Shaping a minibinder against a deazaflavin-dependent nitroreductase

The starting design is an 88-residue helical minibinder set against a deazaflavin-dependent nitroreductase from Actinomycetota. Every structure here is computed, and every outcome is inferred from those models rather than measured.

Target: MPSDRALKLQNTVHRGLLAISGGRIGRSMAGMPTLELTTIGRKTGRKHSVLLTAPIVDGDTLVVVASRGGDPTHPAWFLNLRDNPSVEVSVQQGPTKKMTAHIATPAERAELWPRVVAAAKFYEGYQRKTTREIPLVLLKPDTTTQ

Starting binder: EKLEEVRRILARDPKKPPDPEEIARIIASASPSEYRQIILYLVQNGLGRDQPPLPGYAQRLARALRKRPFPKDSGISKEDAIESILSF

The two are predicted to dock like this:
Amino acid sequence: MPSDRALKLQNTVHRGLLAISGGRIGRSMAGMPTLELTTIGRKTGRKHSVLLTAPIVDGDTLVVVASRGGDPTHPAWFLNLRDNPSVEVSVQQGPTKKMTAHIATPAERAELWPRVVAAAKFYEGYQRKTTREIPLVLLKPDTTTQ
Amino acid sequence: EKLEEVRRILARDPKKPPDPEEIARIIASASPSEYRQIILYLVQNGLGRDQPPLPGYAQRLARALRKRPFPKDSGISKEDAIESILSF
């Protein structure tokens, strides 16, 4: 049984809260949880932690965007996880979990990008600002964890 | 409390993001324990609550933060705070 009903219910509740609050609570509750992503520095070998939002949550999979505000170079955290996909993630200050980063393939990106823009239209503006195709990264839980 | 000061500035004009220098000055005056909390709050609120960031806004805020010292015991390094701001 896929978790599509749970995801649809979460979206319905979120939209109802947005309508009630007139948008103020909705921006912080627009279905984009904040997470702390910890990667291994490709040059330093040390852990580096950044705070990101995830415009897409599919079950236990989180999708993050390597937009860097439309800058022409990739963010350091993307380059780190490209070299070492073993990462740690804490969602909304929750417990730290080990996850594996997967850089979206062209087919995956084509499917996900419209959903990213639907969640937060400013990502579309960032993509127009640069010739770099802004990568999407799927953060997936390790399959052997409890 | 400097986190509340940031909240007030973000609420002042919902159609305009606040001046990045103003935010950076508040962060620089905060206790070290508040640095990470303020960065998290900014990320949660899209750097400028009810509007999409203006082109280059994240870069201007990053530049304003780079000009200022960061205490070592703040729970977030300066480089990581900058990268978090630039995630937008």
């Amino acid at each position: 049984m896929p978790s599509d009903r749970a995801l649809k219910l979460q979206n319905t509740v979120h939209r109802g809260l947005l309508a009630i609050s007139g948008g103020r609570i909705g921006r912080s509750m627009a279905g984009m949880p904040t997470l702390e992503l910890t990667t291994i520095g490709r040059k330093t070998g040390r852990k580096h932690s950044v705070l990101l939002t995830a415009p897409i949550v599919d079950g236990d999979t989180l999708v993050v965007v390597a937009s860097r505000g439309g800058d022409p170079t990739h963010p350091a955290w993307f380059l780190n996880l490209r070299d070492n996909p073993s990462v740690e993630v804490s969602v909304q200050q929750g417990p730290t979990k080990k996850m594996t980063a997967h850089i979206a393939t062209p087919a995956e990106r084509a499917e996900l990008w419209p959903r990213v823009v639907a969640a937060a239209k400013f990502y579309e503006g960032y993509q127009r600002k640069t010739t770099r195709e802004i990568p999407l990264v799927l953060l997936k839980p390790d399959t052997t964890t409890q | 409390e400097k986190l509340e000061e940031v909240r007030r500035i973000l609420a002042r004009d919902p159609k305009k993001p606040p001046d990045p220098e103003e935010i950076a000055r508040i962060i620089a005056s905060a206790s070290p324990s508040e640095y990470r909390q303020i960065i998290l709050y900014l990320v949660q609120n899209g750097l400028g609550r009810d509007q999409p960031p203006l082109p280059g806004y994240a870069q201007r805020l990053a530049r304003a933060l780079r000009k200022r010292p960061f205490p070592k015991d703040s729970g977030i390094s300066k480089e990581d705070a900058i990268e978090s701001i630039l995630s937008f």

The binder's third and fifth helices lie against the target's strands around Leu51, while its tail reaches target Arg68, Phe122 and Tyr126. Each design alters the template, meaning the best binder so far. Swapped residues always belong to the binder, and the partners they touch belong to the target.

Problem: What follows from p.Val43Glu, p.Asp50Glu, p.Glu83Gln and p.Leu86Pro? Val43 rests on target Leu51 and Leu52, Asp50 grazes Arg24, and Glu83 and Leu86 engage Arg68.

Solution: The design scores far below the template and has no reliable pose. Charge beside leucines, a lost salt bridge or a helical proline could each be responsible.

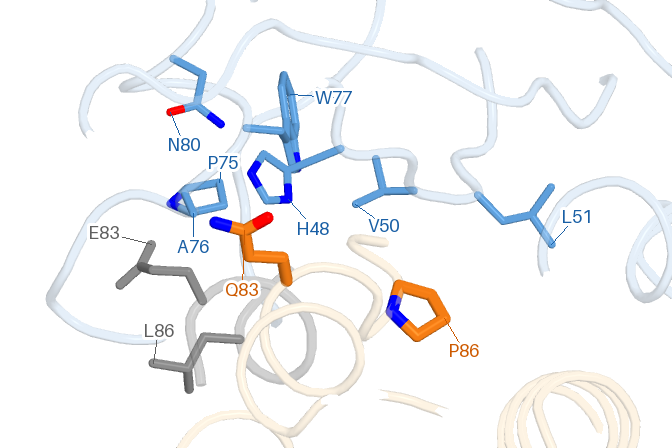
Swaps p.Glu83Gln and p.Leu86Pro near target Val50, Ala76 and Trp77, with old side chains gray, new ones orange and target residues blue. Throughout, dashed lines are the polar contacts of just the one model drawn; the description keeps to bonds found in a majority of the models.

Problem: How does p.Phe88Arg fare? Phe88 lies against target Phe122 and Tyr126 and shares a backbone hydrogen bond with Gly69.

Solution: The predicted effect is negative. Arg88 makes only a backbone bond to Tyr123, and the binder shifts. This aromatic patch probably prefers a ring to a charge.

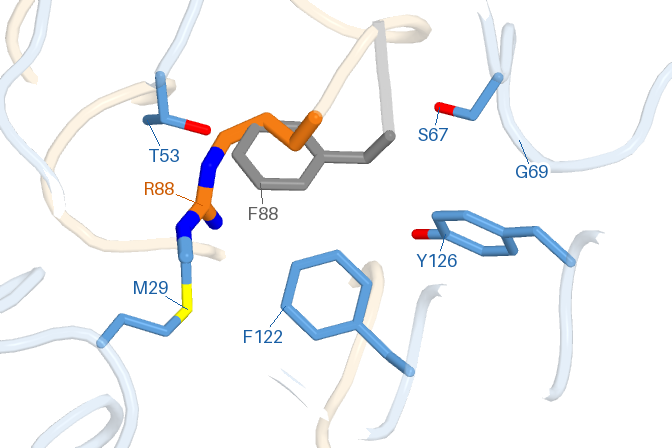
Swap p.Phe88Arg with target Gly69, Phe122 and Tyr126.

Problem: Arg36 forms a salt bridge with target Glu36. What does p.Arg36Trp do?

Solution: It is inferior by the score. Trp36 presses on target Glu36, Val50 and Leu51, but binder Ser87 loses its bond to Ser67. The bulky indole may push the binder out of position.

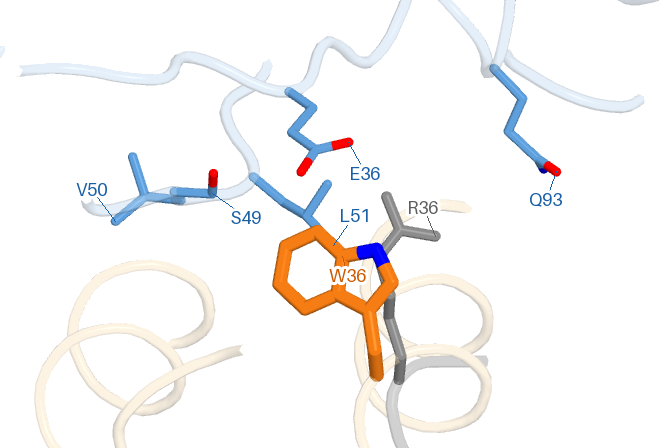
Swap p.Arg36Trp with target Glu36, Val50 and Leu51.

Problem: What about p.Arg36Ala, p.Leu40Pro, p.Val43Ala and p.Phe88Met together? The old residues supply the bridge to target Glu36 and packing on Leu51 and Phe122.

Solution: Predicted binding is much weaker. Ala36 makes a backbone bond to Gln93, Ala43 loses contact, and Pro40 and Met88 only skim the surface. Reduced packing and a helix disturbed by proline are plausible causes.

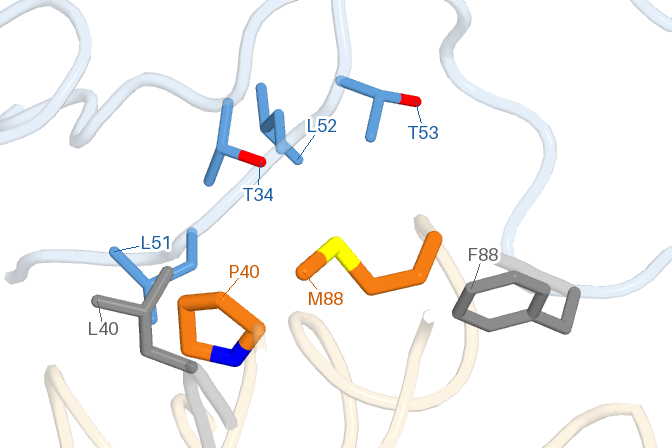
Swaps p.Phe88Met and p.Leu40Pro near target Thr34 and Leu51, with the old binder overlaid on the new pose.

Problem: What happens with p.Arg36Glu and p.Asp50Gln? Arg36 pairs with target Glu36, while Asp50 brushes Arg24.

Solution: The predicted effect is strongly negative, and the model cannot place the binder with confidence. Repulsion between binder Glu36 and target Glu36 is a likely contributor, though neither swap is isolated.

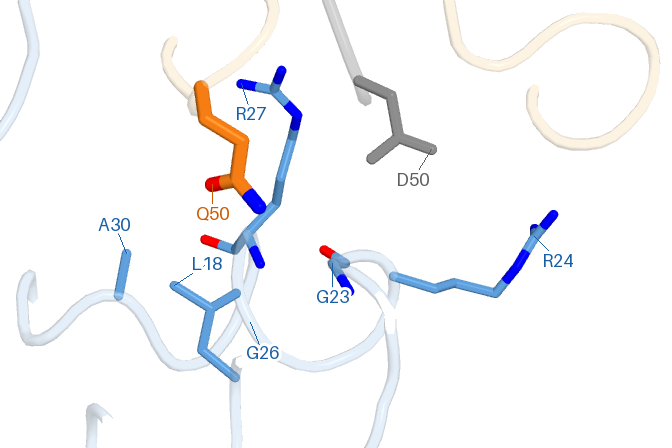
Swap p.Asp50Gln overlaid on the earlier pose near target Arg24 and Arg27.

Problem: Asp80 sits against target His48 and Ser49, bonding to the latter's backbone. How does p.Asp80Thr compare?

Solution: It scores about level with the template. Thr80 keeps the Ser49 bond, suggesting that a hydroxyl can serve here. Elsewhere, binder Ser87 gains a bond to Trp77 while Glu83 loses its salt bridge.

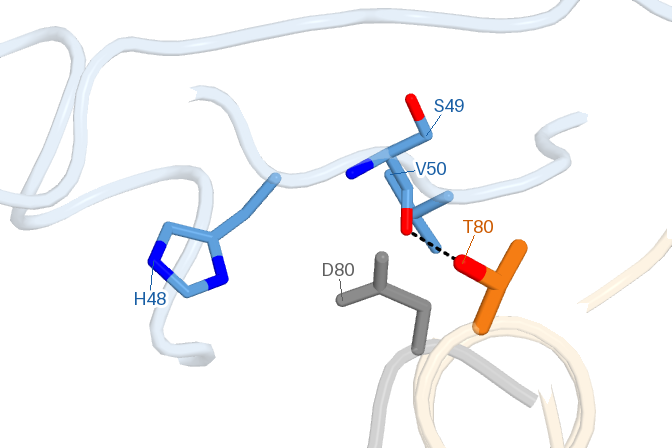
Swap p.Asp80Thr with target His48, Ser49 and Val50.

Problem: Ser84 touches target Leu51 and hydrogen-bonds to its backbone. What does p.Ser84Thr bring?

Solution: The design is predicted to bind more tightly and becomes the template. Thr84 keeps both contacts, and the binder resettles with its Arg49 against Phe122. Threonine's extra methyl probably fits more snugly while its hydroxyl still holds the strand.

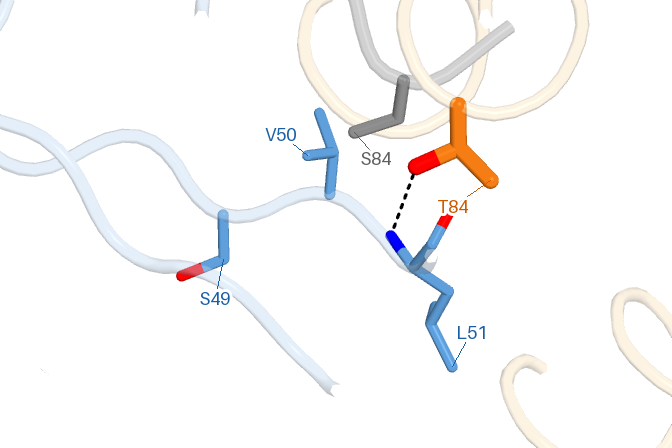
Swap p.Ser84Thr with target Ser49, Val50 and Leu51.

Problem: What if p.Thr84Ile replaces this threonine, which bonds to target Leu51?

Solution: The design falls far below the template, with no dependable pose. Isoleucine is similarly branched but larger and lacks a hydroxyl, so the hydrogen bond, the small size or both appear to matter.

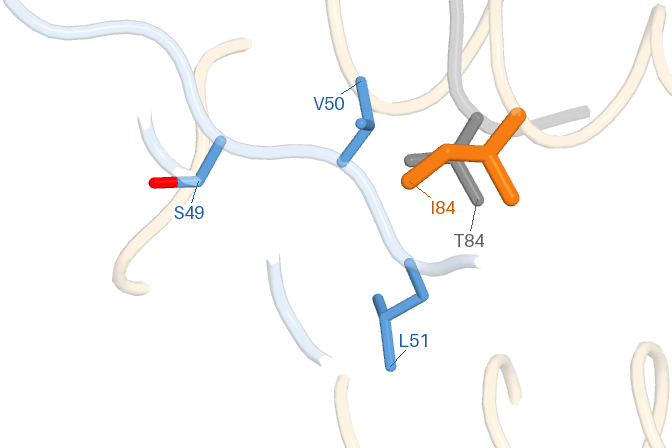
Swap p.Thr84Ile overlaid on the earlier pose beside target Val50 and Leu51.

Problem: How do p.Leu40Lys, p.Arg49Asp, p.Leu54Met and p.Ser87Pro combine? Leu40 meets target Gly26 and Thr34, Arg49 lies on Phe122 and Tyr126, Ser87 bonds to Trp77, and Leu54 has no steady partner.

Solution: The result is far inferior by the score, and its placement is uncertain. Proline cannot supply serine's hydroxyl, and aspartate is poorly suited to aromatic faces, but the blame cannot be divided.

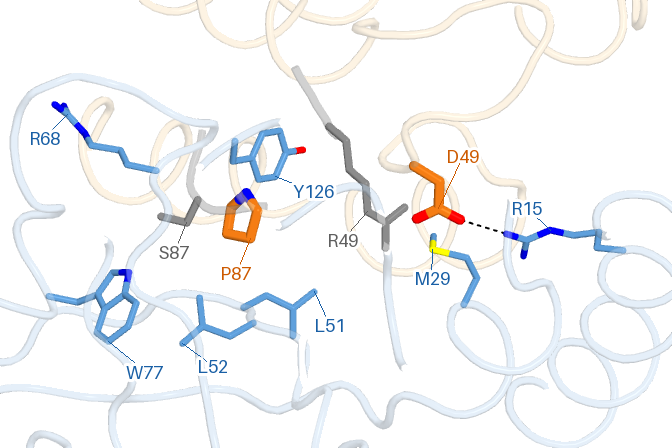
Swaps p.Ser87Pro and p.Arg49Asp with target Trp77 and Tyr126.

Problem: What comes of p.Lys16Thr, p.Leu54Ile, p.Asp80Glu and p.Thr84Lys? Lys16 and Leu54 lack regular contacts, whereas Asp80 and Thr84 bond along the target strand from His48 to Leu51.

Solution: Binding is predicted to weaken greatly, and no convincing pose emerges. Longer side chains may not fit against this strand, consistent with the isoleucine result.

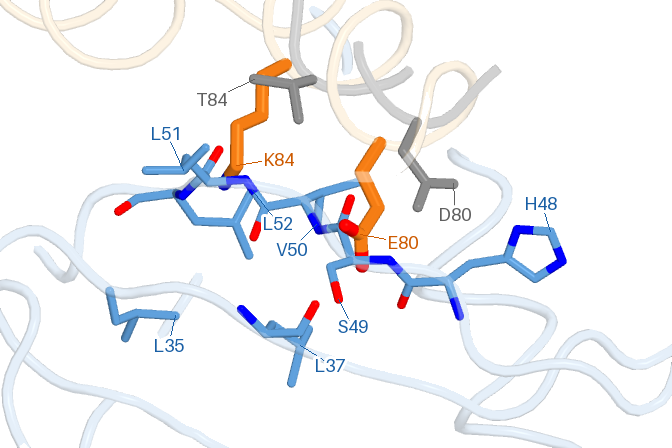
Swaps p.Thr84Lys and p.Asp80Glu overlaid on the earlier pose along target His48 to Leu51.

Problem: Neither Ser33 nor Leu54 holds the target steadily. What is the effect of p.Ser33Glu and p.Leu54Tyr?

Solution: The predicted effect is roughly neutral. The pose moves, but neither new residue finds a partner, which probably explains the tolerance.

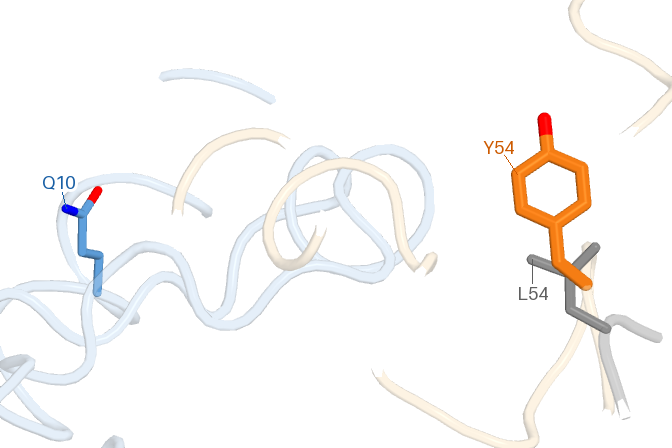
Swap p.Leu54Tyr with target Gln10.

Problem: What do p.Arg36Tyr, p.Leu40Ala, p.Val43Arg and p.Leu86Glu produce? Arg36 bridges to target Glu36, Leu40 touches Gly26 and Thr34, Val43 meets Met29, and Leu86 leans on Arg68.

Solution: This design scores above the template and replaces it. Tyr36 covers Thr34, Leu51, Gln92 and Gln93, while Ala40 just brushes Thr34. Arg43 bonds to Leu51's backbone, and Glu86 takes over the Arg68 salt bridge from binder Glu83. Broader packing and new polar links may both help, though no single swap can claim the gain.

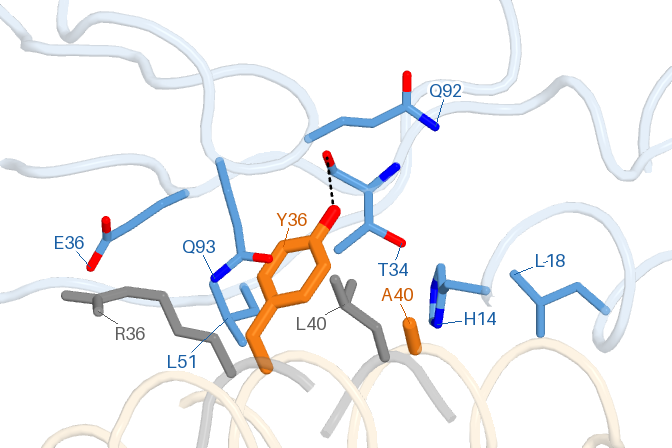
Swaps p.Arg36Tyr and p.Leu40Ala with target Thr34, Leu51, Gln92 and Gln93.

Problem: Where do p.Leu3Phe, p.Arg43Lys, p.Glu86Ala and p.Phe88Ala lead? Leu3 has no lasting contact, Arg43 bonds to target Leu51, Glu86 pairs with Arg68, and Phe88's backbone bonds to Tyr126.

Solution: The design ranks far lower, without a trustworthy pose. The alanines remove a charge pair and a ring, and lysine may not reproduce arginine's bonding geometry.

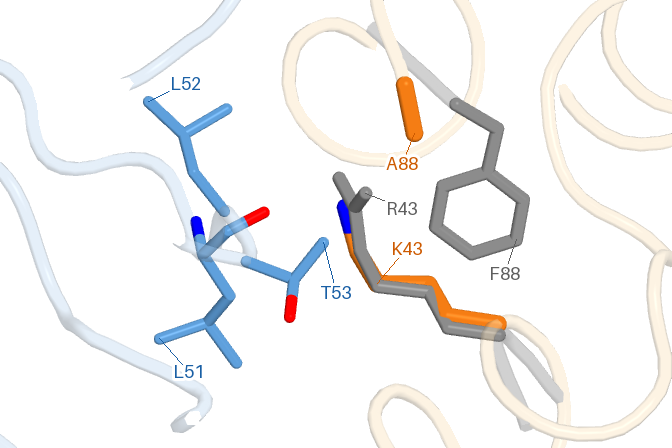
Swaps p.Arg43Lys and p.Phe88Ala overlaid on the earlier pose near target Leu51, Leu52 and Thr53.

Problem: Leu3, in the first helix, has no stable target partner. What does p.Leu3Tyr change?

Solution: The score is essentially unchanged. Tyr3 also stays out of steady contact, so this position seems to contribute little.

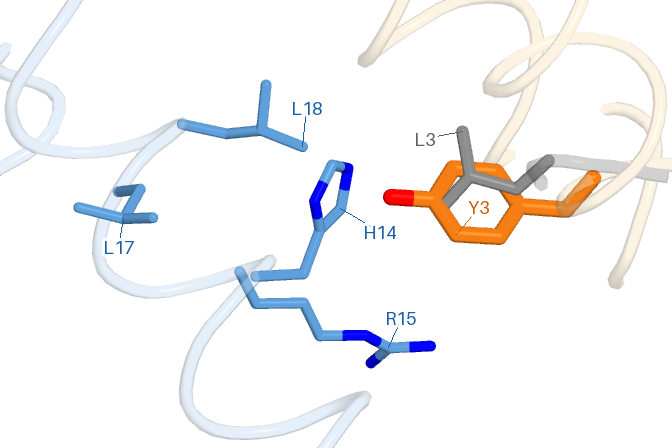
Swap p.Leu3Tyr with target His14, Arg15 and Leu18.

Problem: How about p.Tyr36Arg with p.Ser87Val? Tyr36 spreads over target Thr34, Leu51, Gln92 and Gln93, and Ser87 bonds to Trp77.

Solution: The pair has a large negative predicted effect. Arg36 restores the bridge to target Glu36, but Val87 only grazes Trp77 and its neighbours, and binder Phe88 loses its bond to Tyr126. Losing the ring, the hydroxyl or both apparently outweighs the regained bridge.

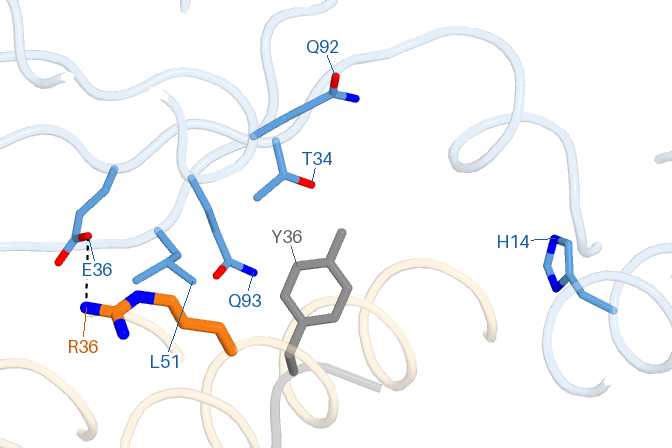
Swap p.Tyr36Arg with target Thr34, Glu36, Leu51 and Gln93.

Problem: What results from p.Leu3Glu, p.Asp50Glu, p.Glu83Arg and p.Glu86Lys? Leu3 has no steady contact, Asp50 pairs with target Lys129, Glu83 bonds to the backbone of Ala76 and Trp77, and Glu86 pairs with Arg68.

Solution: It is predicted to bind far more weakly, with its pose unresolved. The two charge reversals probably repel target Arg68 and forfeit the backbone bonds.

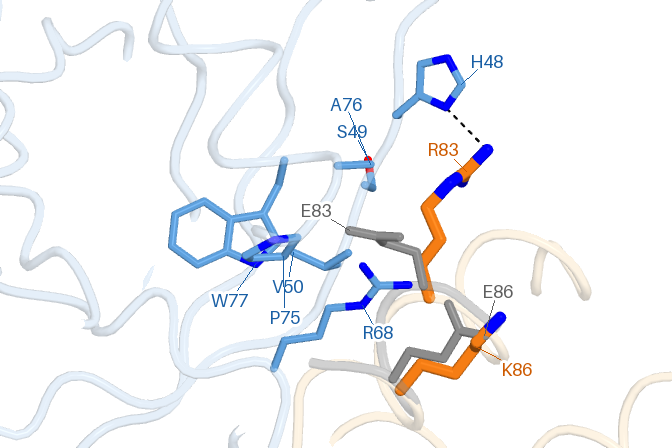
Swaps p.Glu83Arg and p.Glu86Lys with target Arg68, Ala76 and Trp77.

Problem: How do p.Arg43Phe, p.Gln44Glu, p.Asp50Leu and p.Glu86Asp perform? Arg43 bonds to target Leu51, Gln44 skims Gly26 and Ala30, and Asp50 and Glu86 pair with Lys129 and Arg68, respectively.

Solution: They score far below the template. Phe43 settles on Thr53 and Phe122, Glu44 and Leu50 lack partners, and Asp86 keeps its bridge. The missing Leu51 bond and Lys129 pairing are likely costs.

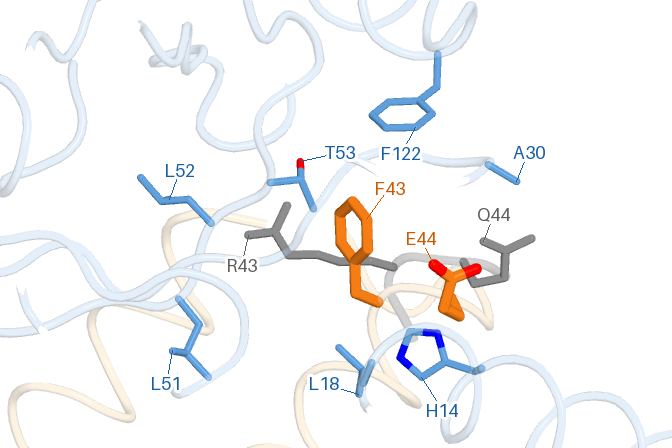
Swaps p.Arg43Phe and p.Gln44Glu with target Leu51, Thr53 and Phe122.

Problem: Glu83 touches target Val50 and bonds to the backbone of Ala76 and Trp77. What does p.Glu83Asp do?

Solution: Predicted binding stays about the same. Asp83 still touches Val50 and Ala76 and keeps the Trp77 bond, so a shorter acid seems sufficient.

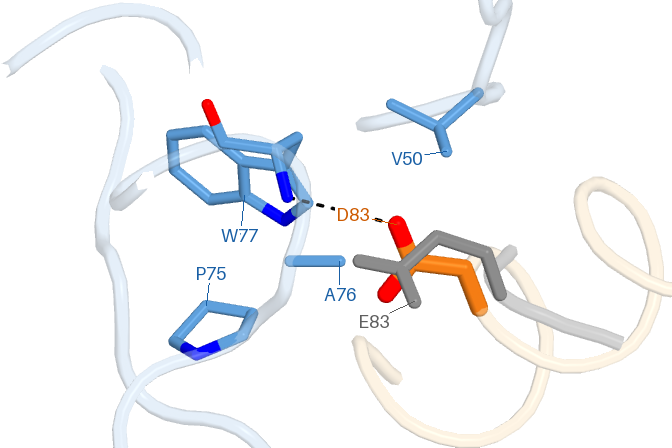
Swap p.Glu83Asp with target Val50, Ala76 and Trp77.

Problem: Binder Asn45 and binder Arg68 make no consistent target contact. What follows from p.Asn45Gln and p.Arg68Met?

Solution: The design is superior by the score and becomes the template. The pose shifts, but neither new residue steadily touches the target, so the contacts do not explain the gain.

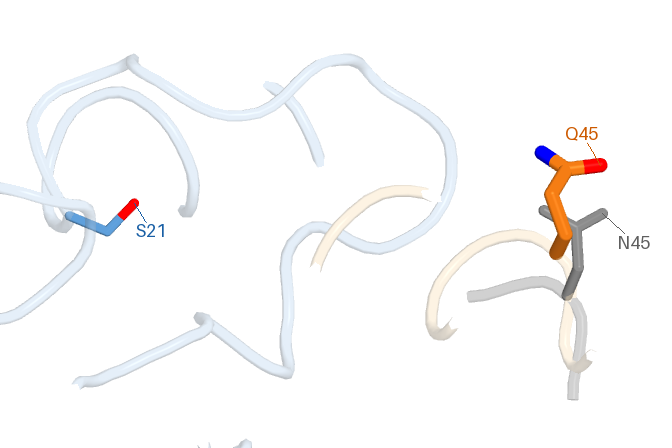
Swap p.Asn45Gln with target Ser21.

This last design is the overall best, scoring far above the start with a confidently predicted interface. It carries p.Arg36Tyr, p.Leu40Ala, p.Val43Arg, p.Asn45Gln, p.Arg68Met, p.Ser84Thr and p.Leu86Glu.

Final binder: EKLEEVRRILARDPKKPPDPEEIARIIASASPSEYYQIIAYLRQQGLGRDQPPLPGYAQRLARALRKMPFPKDSGISKEDAIETIESF

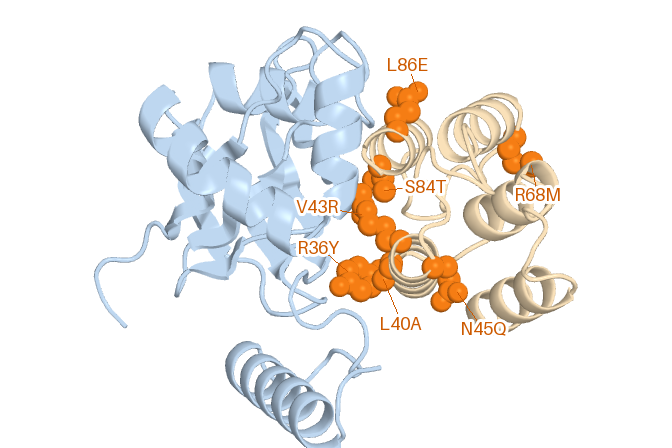
The final complex, with the target pale blue, the binder pale orange and side chains that differ from the start as orange spheres.

The predictions favor a binder that both covers target Leu51 and bonds to its backbone. Binder Tyr35, Tyr36 and Ile39 provide the cover, while Arg43 and Thr84 provide the bonds. The clearest single lesson is a small hydroxyl side chain at binder position 84, preferably threonine.

Around that centre, the models favor aspartate or threonine at binder position 80 for target Ser49, an acid at 83 for the backbone around Trp77, and Ser87 for Trp77 itself. Acids at binder positions 50 and 86 complement target Lys129 and Arg68, while binder Arg49 and Phe88 meet the aromatic patch. Several of these preferences rest on combined swaps and remain tentative.

The predictions discourage isoleucine at binder position 84, tryptophan at 36 and arginine at 88. Less certainly, they argue against prolines in the contacting helices, an acid facing target Glu36 and positive charges facing target Arg68.